# Tuning a minibinder against a CBS domain protein

The target is a CBS domain-containing protein from candidate division MSBL1, and the sequence used may represent just one domain of it. The binding site spans a helical surface and the strands and loops beside it.

Target sequence: MPVAKEIMVKNVKTFHSKNKVSEVAKTFAEHGISGAPVVDDERKVAGVITEHYIIKLGEEHPKLLTPIESHLPLSLGLSIKDHDPEKMAEALNDIKEKKVEEVMTKKVKTLPPEAGLGEIARTMEKHKINRIPIVDEENKLLGIVARADVIKAFWEKQEE

Starting binder, 64 residues: SELLRARRRFLEALRRLRQALEAAGEPDKPTDGSGVPSQVDPNNPVQVARHRAQVAFYRLMEAV

Predicted starting complex, target first:
Amino acid sequence: MPVAKEIMVKNVKTFHSKNKVSEVAKTFAEHGISGAPVVDDERKVAGVITEHYIIKLGEEHPKLLTPIESHLPLSLGLSIKDHDPEKMAEALNDIKEKKVEEVMTKKVKTLPPEAGLGEIARTMEKHKINRIPIVDEENKLLGIVARADVIKAFWEKQEE
Amino acid sequence: SELLRARRRFLEALRRLRQALEAAGEPDKPTDGSGVPSQVDPNNPVQVARHRAQVAFYRLMEAV
């Protein structure tokens, strides 16, 4: 039965906790990704940042970024209802100066490289998460296992 | 102005993403994305619309 280190993806785009939100927006747009691990100077996992960061920023700017009723996965459209360009620019400039550590999810479930498929799948289901960073004993990032990687591992065993 | 145009494009991109999600029957819940760099599948309407919304958001931030 394969373990996390045998199925994890090692070439993982990451952010540093001190990166600015503008860098996240640029990277997500350029690479077409919607989430990445956040690491510190020692590559220890500090959090995860996802497209959900837009919702968190909306909570900080409720007059300019209000929830819209929709089926969007974000539950929040970036709706700047105020037509005052100076207030809109002010809010956007505040957003641009935010650091990743201010908007990331800090409660990160991780697993060791020896974790088996069953433990990985159980952790994903228990915590309602679709990816788990794999870390060493010092909490340094080794790779990522996504739900698709777990499914692929089961499929490949059946084809053998 | 450039800012107002960028705002309009972002709102249009969000509306198109909502339409794509409705057509695909996907839930209105945030999901974790992959940290793995990947190319948008041009045949996946949700991925295309999501990517366009991300680009429009980035451009809105750059318009300031």

All structures and binding effects described here come from computation, and none has been measured.

The binder has two helices joined by a long loop. Initially, its first helix meets target Met88 and Ala89, its loop reaches target Lys13 and Arg131, and its second helix lies against target residues including Ala25, Phe28, Ala29 and Leu92. Each step makes two replacements in the baseline, the best design so far. Because they arrive together, their separate roles can only be inferred.

## 1. R18K and D32I

With R18K and D32I, predicted affinity is essentially unchanged. Binder Arg18 only grazes the target, and lysine makes no lasting contact. Binder Asp32 rests against target Arg131, whereas isoleucine brushes Ile129 and Asn130. Binder Val36 picks up target Arg131 and Ile144, perhaps offsetting hydrogen bonds lost elsewhere. The starting design remains the baseline.

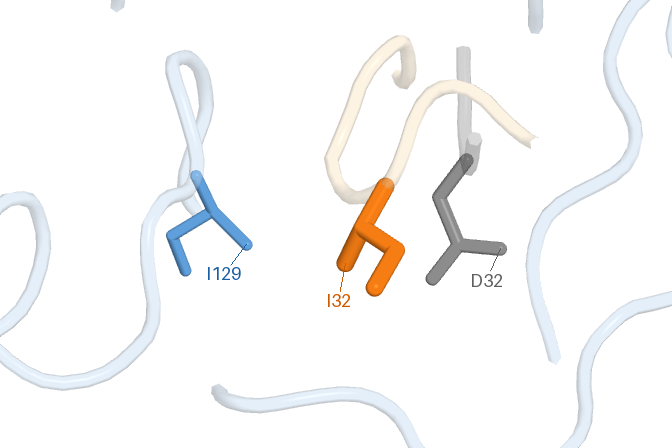
D32I near target Ile129, with the old binder overlaid on the new pose; close-ups show the old side chain in gray, the new in orange and target residues in blue. Here and below, any dashes link polar atoms that lie close in one sampled model; some don't hold up in repeat predictions, and the text doesn't count them.

## 2. H51T and M61W

The pair H51T and M61W is expected to reduce affinity. In the baseline, binder His51 touches target Ala29, while binder Met61 lies against target Ser22 and Lys96. The variant cannot be placed reliably, so its contacts are unknown. Tryptophan may be too bulky here, but the smaller threonine could also be responsible. Neither is kept.

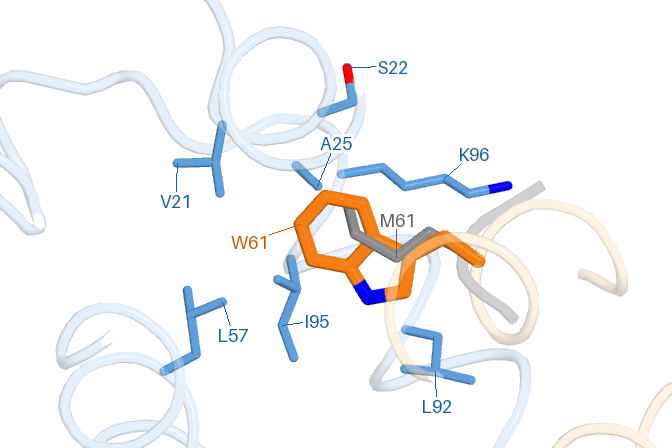
M61W among target Ser22, Ala25, Leu92, Ile95 and Lys96.

## 3. Q39P and M61L

After Q39P and M61L, predicted affinity rises. Binder Leu61 gives up methionine's contact with target Ser22 and meets Leu92 and Ile95, while retaining Lys96 and the backbone hydrogen bond to it. A branched, nonpolar side chain plausibly suits these aliphatic neighbors.

Binder Pro39 touches target Ile33, where glutamine had no stable partner, and may stiffen the loop. The binder also moves, bringing its Val36 against target Pro37, Val48 and Arg131. This variant becomes the baseline.

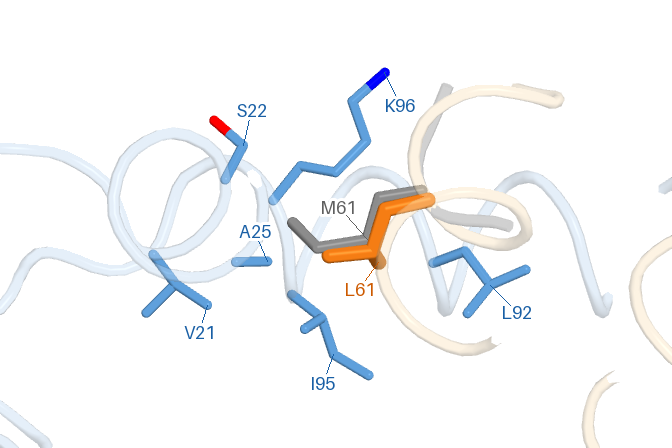
M61L with target Ser22, Leu92, Ile95 and Lys96.

## 4. L3F and R18Y

Predicted affinity falls when L3F and R18Y are introduced. Binder Phe3 keeps leucine's contacts with target Pro85 and Ala89 but trades Met88 for Leu92. Binder Tyr18 only skims target Leu74 and Ser75, where arginine had no regular contact. The binder shifts and loses contacts in its loop and second helix, possibly to accommodate the rings. The baseline stands.

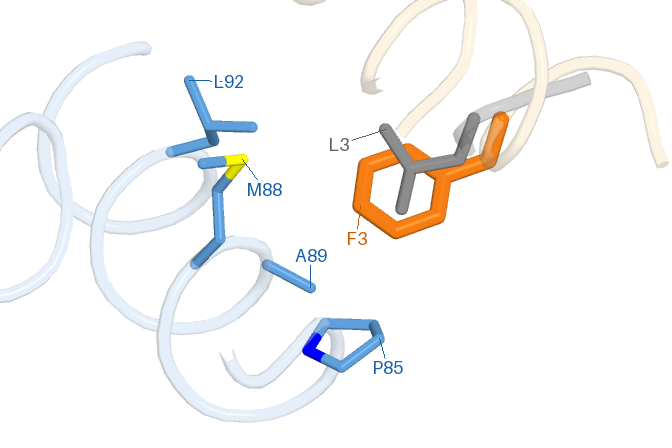
L3F beside target Pro85, Met88, Ala89 and Leu92.

## 5. L4E and G35K

Combining L4E with G35K is expected to reduce affinity. Binder position 4 stays marginal with either side chain. Binder Lys35 reaches target Lys128 and Ile129 and hydrogen-bonds to the Lys128 backbone, going beyond glycine's faint contacts. However, the binder moves, and its Val36 leaves target Ala36 and Pro37. The new bond may not repay that lost packing, and the pair is dropped.

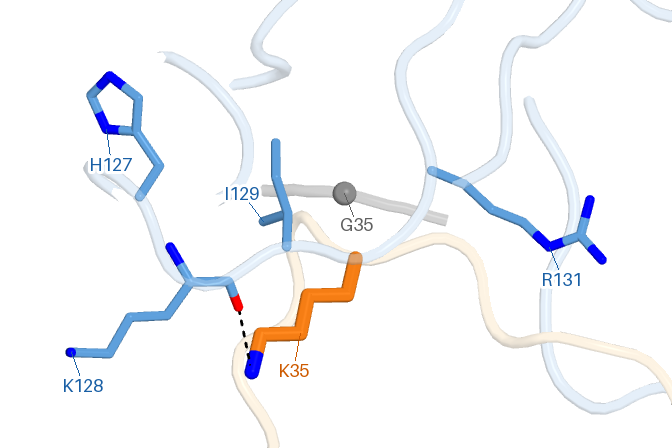
G35K near target His127, Lys128, Ile129 and Arg131.

## 6. P30V and Y58W

With P30V and Y58W, predicted affinity falls. Binder Val30 touches target His52, which proline does not consistently do in this baseline. Binder Trp58 covers the same target residues as tyrosine, Ala25, Lys26 and Ala29, so the larger ring finds no new partner. An accompanying shift separates binder Val36 from target Val48 and binder Leu60 from target Ile80, which may explain the decline. Both are discarded.

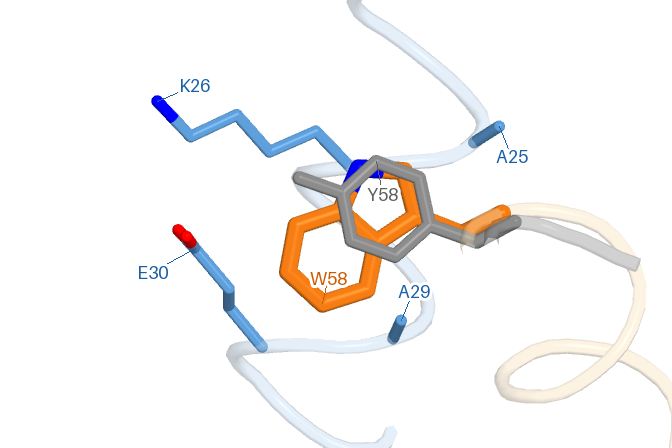
Y58W against target Ala25, Lys26, Ala29 and Glu30.

## 7. L3G and L14Y

The replacements L3G and L14Y are expected to reduce affinity. Glycine removes the packing of binder Leu3 against target Pro85, Met88 and Ala89, and it generally destabilizes helices. Binder Tyr14 meets target Ile54, Ile55 and Leu65, where leucine only grazed Leu78. These contacts belong to a different binding arrangement, so they cannot simply be added to the old ones. The baseline is retained.

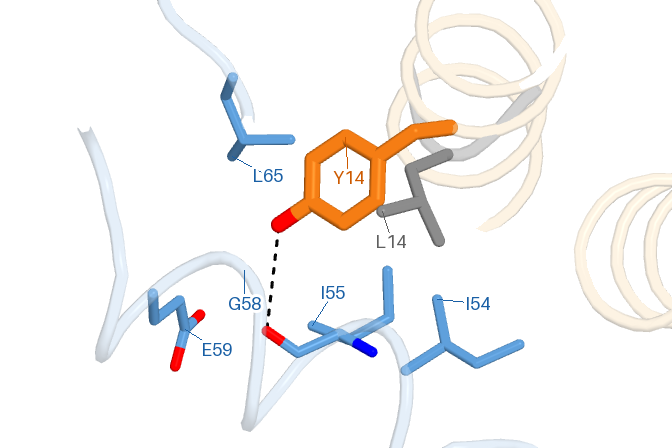
L14Y near target Ile54, Ile55 and Leu65, with the old binder overlaid on the new pose.

## 8. S38Y and F57Y

Predicted affinity falls sharply with S38Y and F57Y. Binder Phe57 sits against target Tyr53 and Leu78, while tyrosine contacts Ile54 instead. Its hydroxyl may be costly to bury in these largely nonpolar surroundings. Binder Tyr38 leans on target Arg131, which serine only brushed, but the binder shifts and its Val36 loses target Ala36, Pro37 and Val48. Either replacement could be the main cause, and neither is kept.

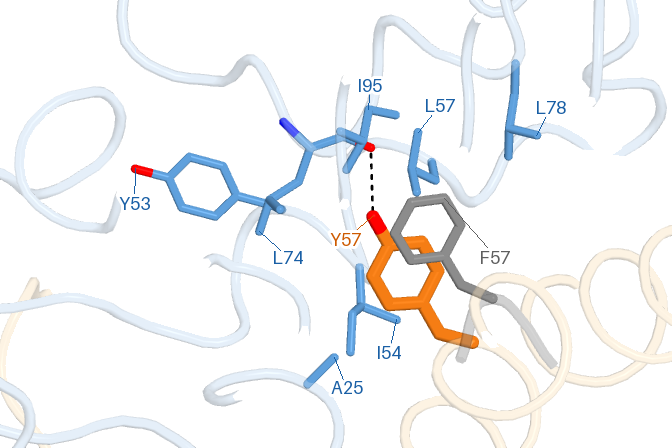
F57Y among target Tyr53, Ile54, Leu57, Leu78 and Ile95.

## 9. G35E and V36S

Together, G35E and V36S are expected to reduce affinity. Binder Val36 nestles among target Ala36, Pro37, Val48, Arg131, Pro133 and Ile144, with a backbone hydrogen bond to Arg131. Small, polar serine retains only faint contacts and loses that bond. Binder Glu35 gains target Ile129 and Asn130, apparently too little to make up for vacating a hydrophobic patch. The baseline stays.

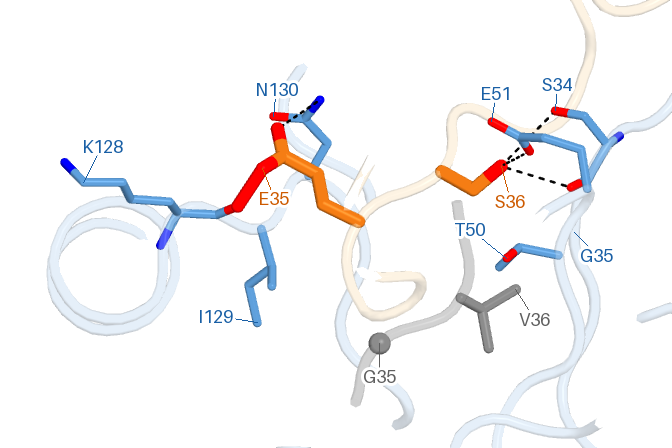
G35E and V36S near target Ser34, Gly35, Ile129 and Asn130, with the old binder overlaid on the new pose.

## 10. L14A and P30G

L14A and P30G leave predicted affinity about level. Binder position 14 exchanges a glancing contact with target Leu78 for one with Glu59, and binder Gly30 just brushes target His52 and Tyr53. Neither original side chain is firmly engaged in this baseline, which may explain why trimming them is tolerated despite some movement. The pair is not carried forward.

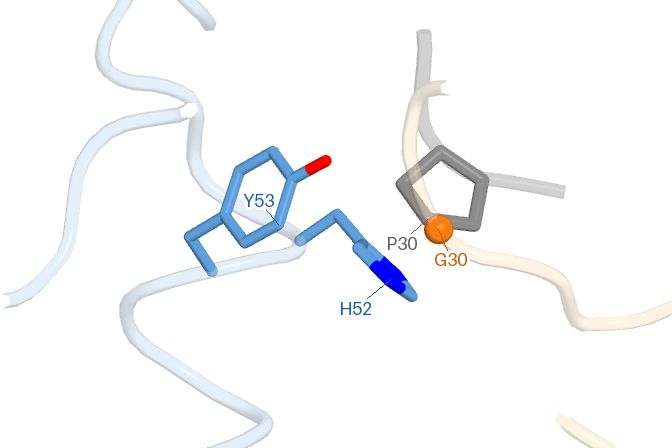
P30G near target His52 and Tyr53, with the old binder overlaid on the new pose.

## 11. P37H and H51F

Under P37H and H51F, predicted affinity falls. Binder Pro37 fits against target Ser34, Gly35 and Thr50, and its backbone hydrogen-bonds to Arg131. Histidine leaves these partners for target Val12. Binder Phe51 contacts target Ala29 and Gly32 but cannot make histidine's hydrogen bond to the Ala29 backbone. A new bond from binder Ser38 to target Arg131 seems insufficient compensation, so the baseline holds.

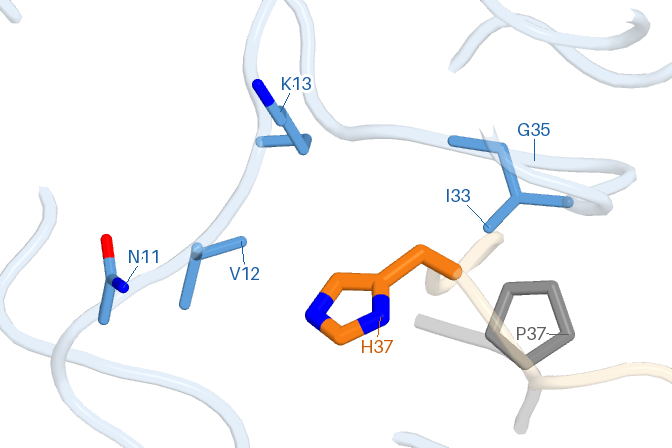
P37H near target Val12, Lys13, Ile33 and Gly35, with the old binder overlaid on the new pose.

## 12. L4P and L61M

Introducing L4P and L61M is expected to reduce affinity. Back at binder position 61, methionine lies toward target Ser22 and Ala25, keeping Lys96 but giving up Leu92 and Ile95. This agrees with step 3 in suggesting a preference for leucine. Still, binder Pro4 loses leucine's light contacts and could distort the first helix, so the cause is not isolated. Both are dropped.

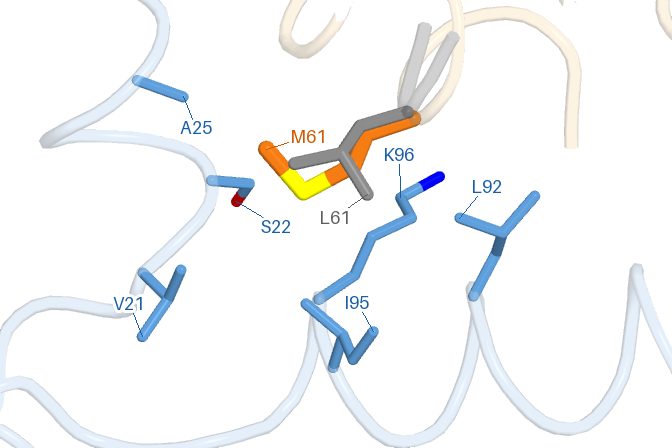
L61M with target Ser22, Ala25, Leu92, Ile95 and Lys96.

## 13. L4A and Q54L

With L4A and Q54L, predicted affinity rises sharply. Binder Gln54 hydrogen-bonds to target Glu51, whereas leucine settles among target Phe28, Ala29, Glu51, Ile54 and Ile55. Covering this mostly hydrophobic patch is plausibly worth more than the polar bond.

Binder Ala4 has no persistent contact, but it favors a helix and may leave room for the repositioning that occurs. Binder Arg7 now forms a salt bridge with target Glu69, hydrogen-bonds to the Leu64 backbone and lies against Leu65. Binder Pro39 loses target Ile33, so that contact appears dispensable. This variant becomes the baseline.

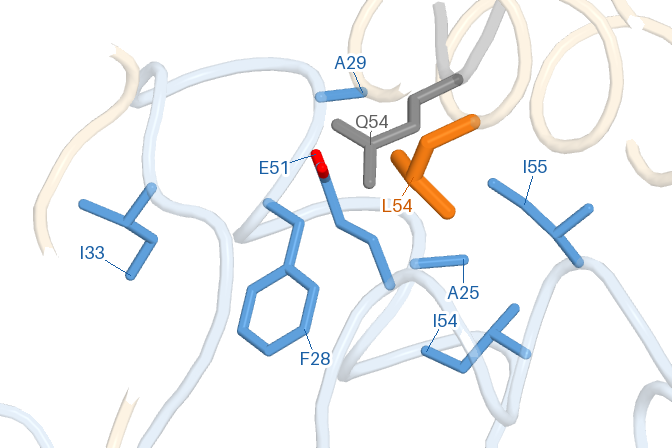
Q54L among target Phe28, Ala29, Glu51, Ile54 and Ile55.

## 14. F10D and R50I

The combination of F10D and R50I is expected to reduce affinity greatly. In the baseline, binder Phe10 covers target Ile55, Gly58, Glu59 and Leu65, and binder Arg50 lies against target Glu51. No trustworthy pose emerges for the variant, so any explanation is tentative. Aspartate would put negative charge beside a hydrophobic surface and target Glu59, while isoleucine removes a positive charge near Glu51. Neither is kept.

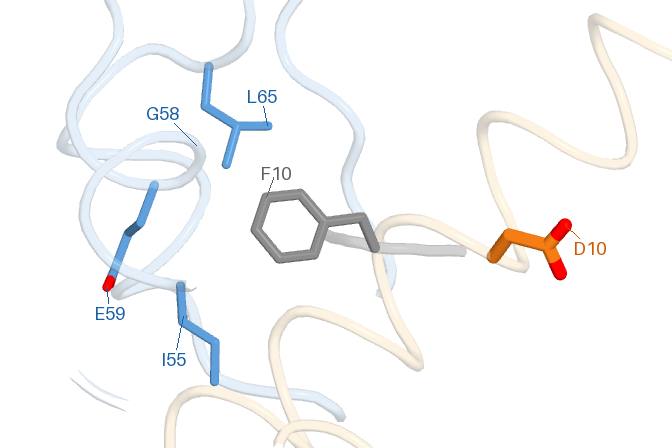
F10D near target Ile55, Gly58, Glu59 and Leu65, with the variant overlaid on the earlier design's pose.

## 15. R7L and F10M

After R7L and F10M, predicted affinity falls. Binder Leu7 touches target Ile80 but cannot reproduce arginine's salt bridge to Glu69 or its hydrogen bonds to Leu64 and His83. Binder Met10 keeps no lasting hold on the surface that phenylalanine covered, suggesting that hydrophobicity alone is not enough there. Nearby binder Leu3, Leu11 and Arg15 also lose contacts. The baseline is unchanged.

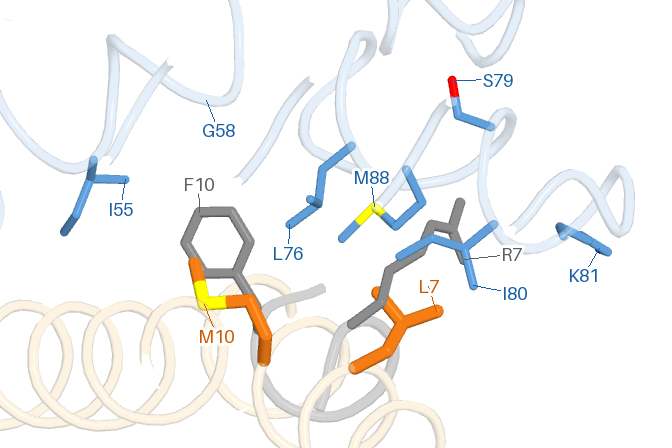
R7L and F10M near target Ile55, Gly58, Ile80 and Met88.

## 16. G35W and L61V

Predicted affinity holds roughly steady with G35W and L61V. Where glycine made only light contact, binder Trp35 spreads over target residues including Pro37, Val48, Arg131 and Ile144, the patch binder Val36 occupies in the baseline. Meanwhile, binder Ser34 loses its backbone bonds to target Lys107 and Lys109, and the shorter binder Val61 keeps target Lys96 but misses Leu92 and Ile95. Gains and losses may cancel, and the pair is not adopted.

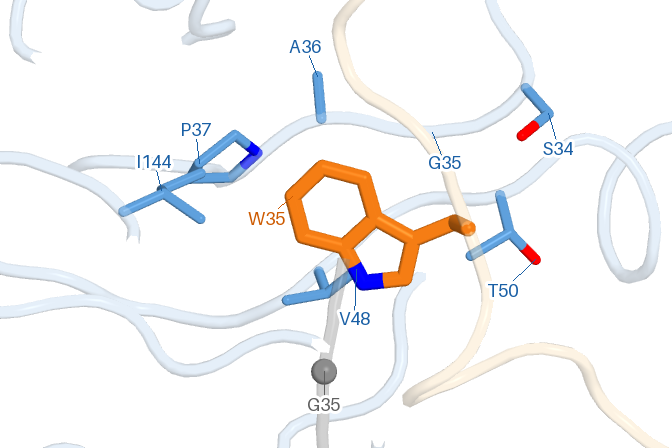
G35W with target Ala36, Pro37, Val48, Thr50 and Ile144, with the old binder overlaid on the new pose.

## 17. D32W and V36R

D32W with V36R is expected to reduce affinity. Binder Arg36 leaves valine's hydrophobic patch, touching target Val9 and forming a salt bridge with Asp149. Binder Trp32 gives up aspartate's hydrogen bond to target His127 and covers part of the vacated surface at Val48, Arg131 and Pro133. Binder Ser34 again loses its backbone bonds. As with serine in step 9, replacing valine seems to disturb the loop's fit. The baseline stands.

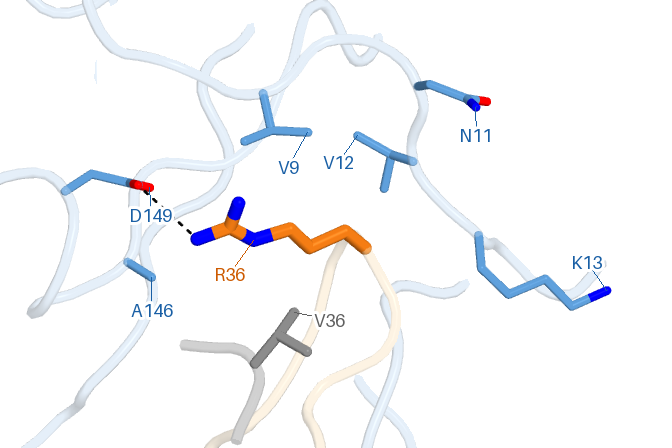
V36R near target Val9, Lys13 and Asp149, with the old binder overlaid on the new pose.

## The resulting design

The best design is the one from step 13, carrying L4A, Q39P, Q54L and M61L. Its predicted affinity is far above that of the starting binder, and its interface is modeled with confidence.

Final sequence: SELARARRRFLEALRRLRQALEAAGEPDKPTDGSGVPSPVDPNNPVQVARHRALVAFYRLLEAV

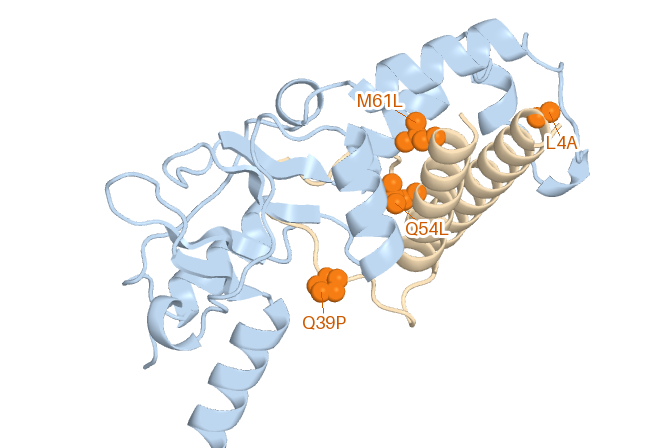
The whole complex, with the target in pale blue, the binder in pale orange and side chains that differ from the start as orange spheres.

## What this target wants from a binder

On the binder's second helix, the predictions favor nonpolar side chains of matched size. Leu54 fills the patch around target Phe28, Ile54 and Ile55, and Leu61 reaches target Leu92 and Ile95. Binder Phe57 and Tyr58 complete this face, with Arg50 and His51 beside target Glu51.

On the first helix, they favor binder Phe10 over target Ile55 and Leu65, Arg7 paired with target Glu69, and Leu3 against target Pro85 and Met88. A small, helix-friendly alanine suits binder position 4.

In the loop, they favor binder Val36 in the patch around target Val48, Pro133 and Ile144, with Pro37 beside it and backbone hydrogen bonds to target Lys107, Lys109 and Arg131. Binder Pro39 is retained, though its own contribution is uncertain.

The predictions argue against polar or charged side chains at binder positions 10 and 36, tyrosine at 38 and 57 together, and larger rings at 58 or 61. Since all of these come from paired replacements, the evidence against any single one is provisional. Throughout, a new contact is a poor guide to predicted affinity unless the packing and backbone bonds around it are also weighed.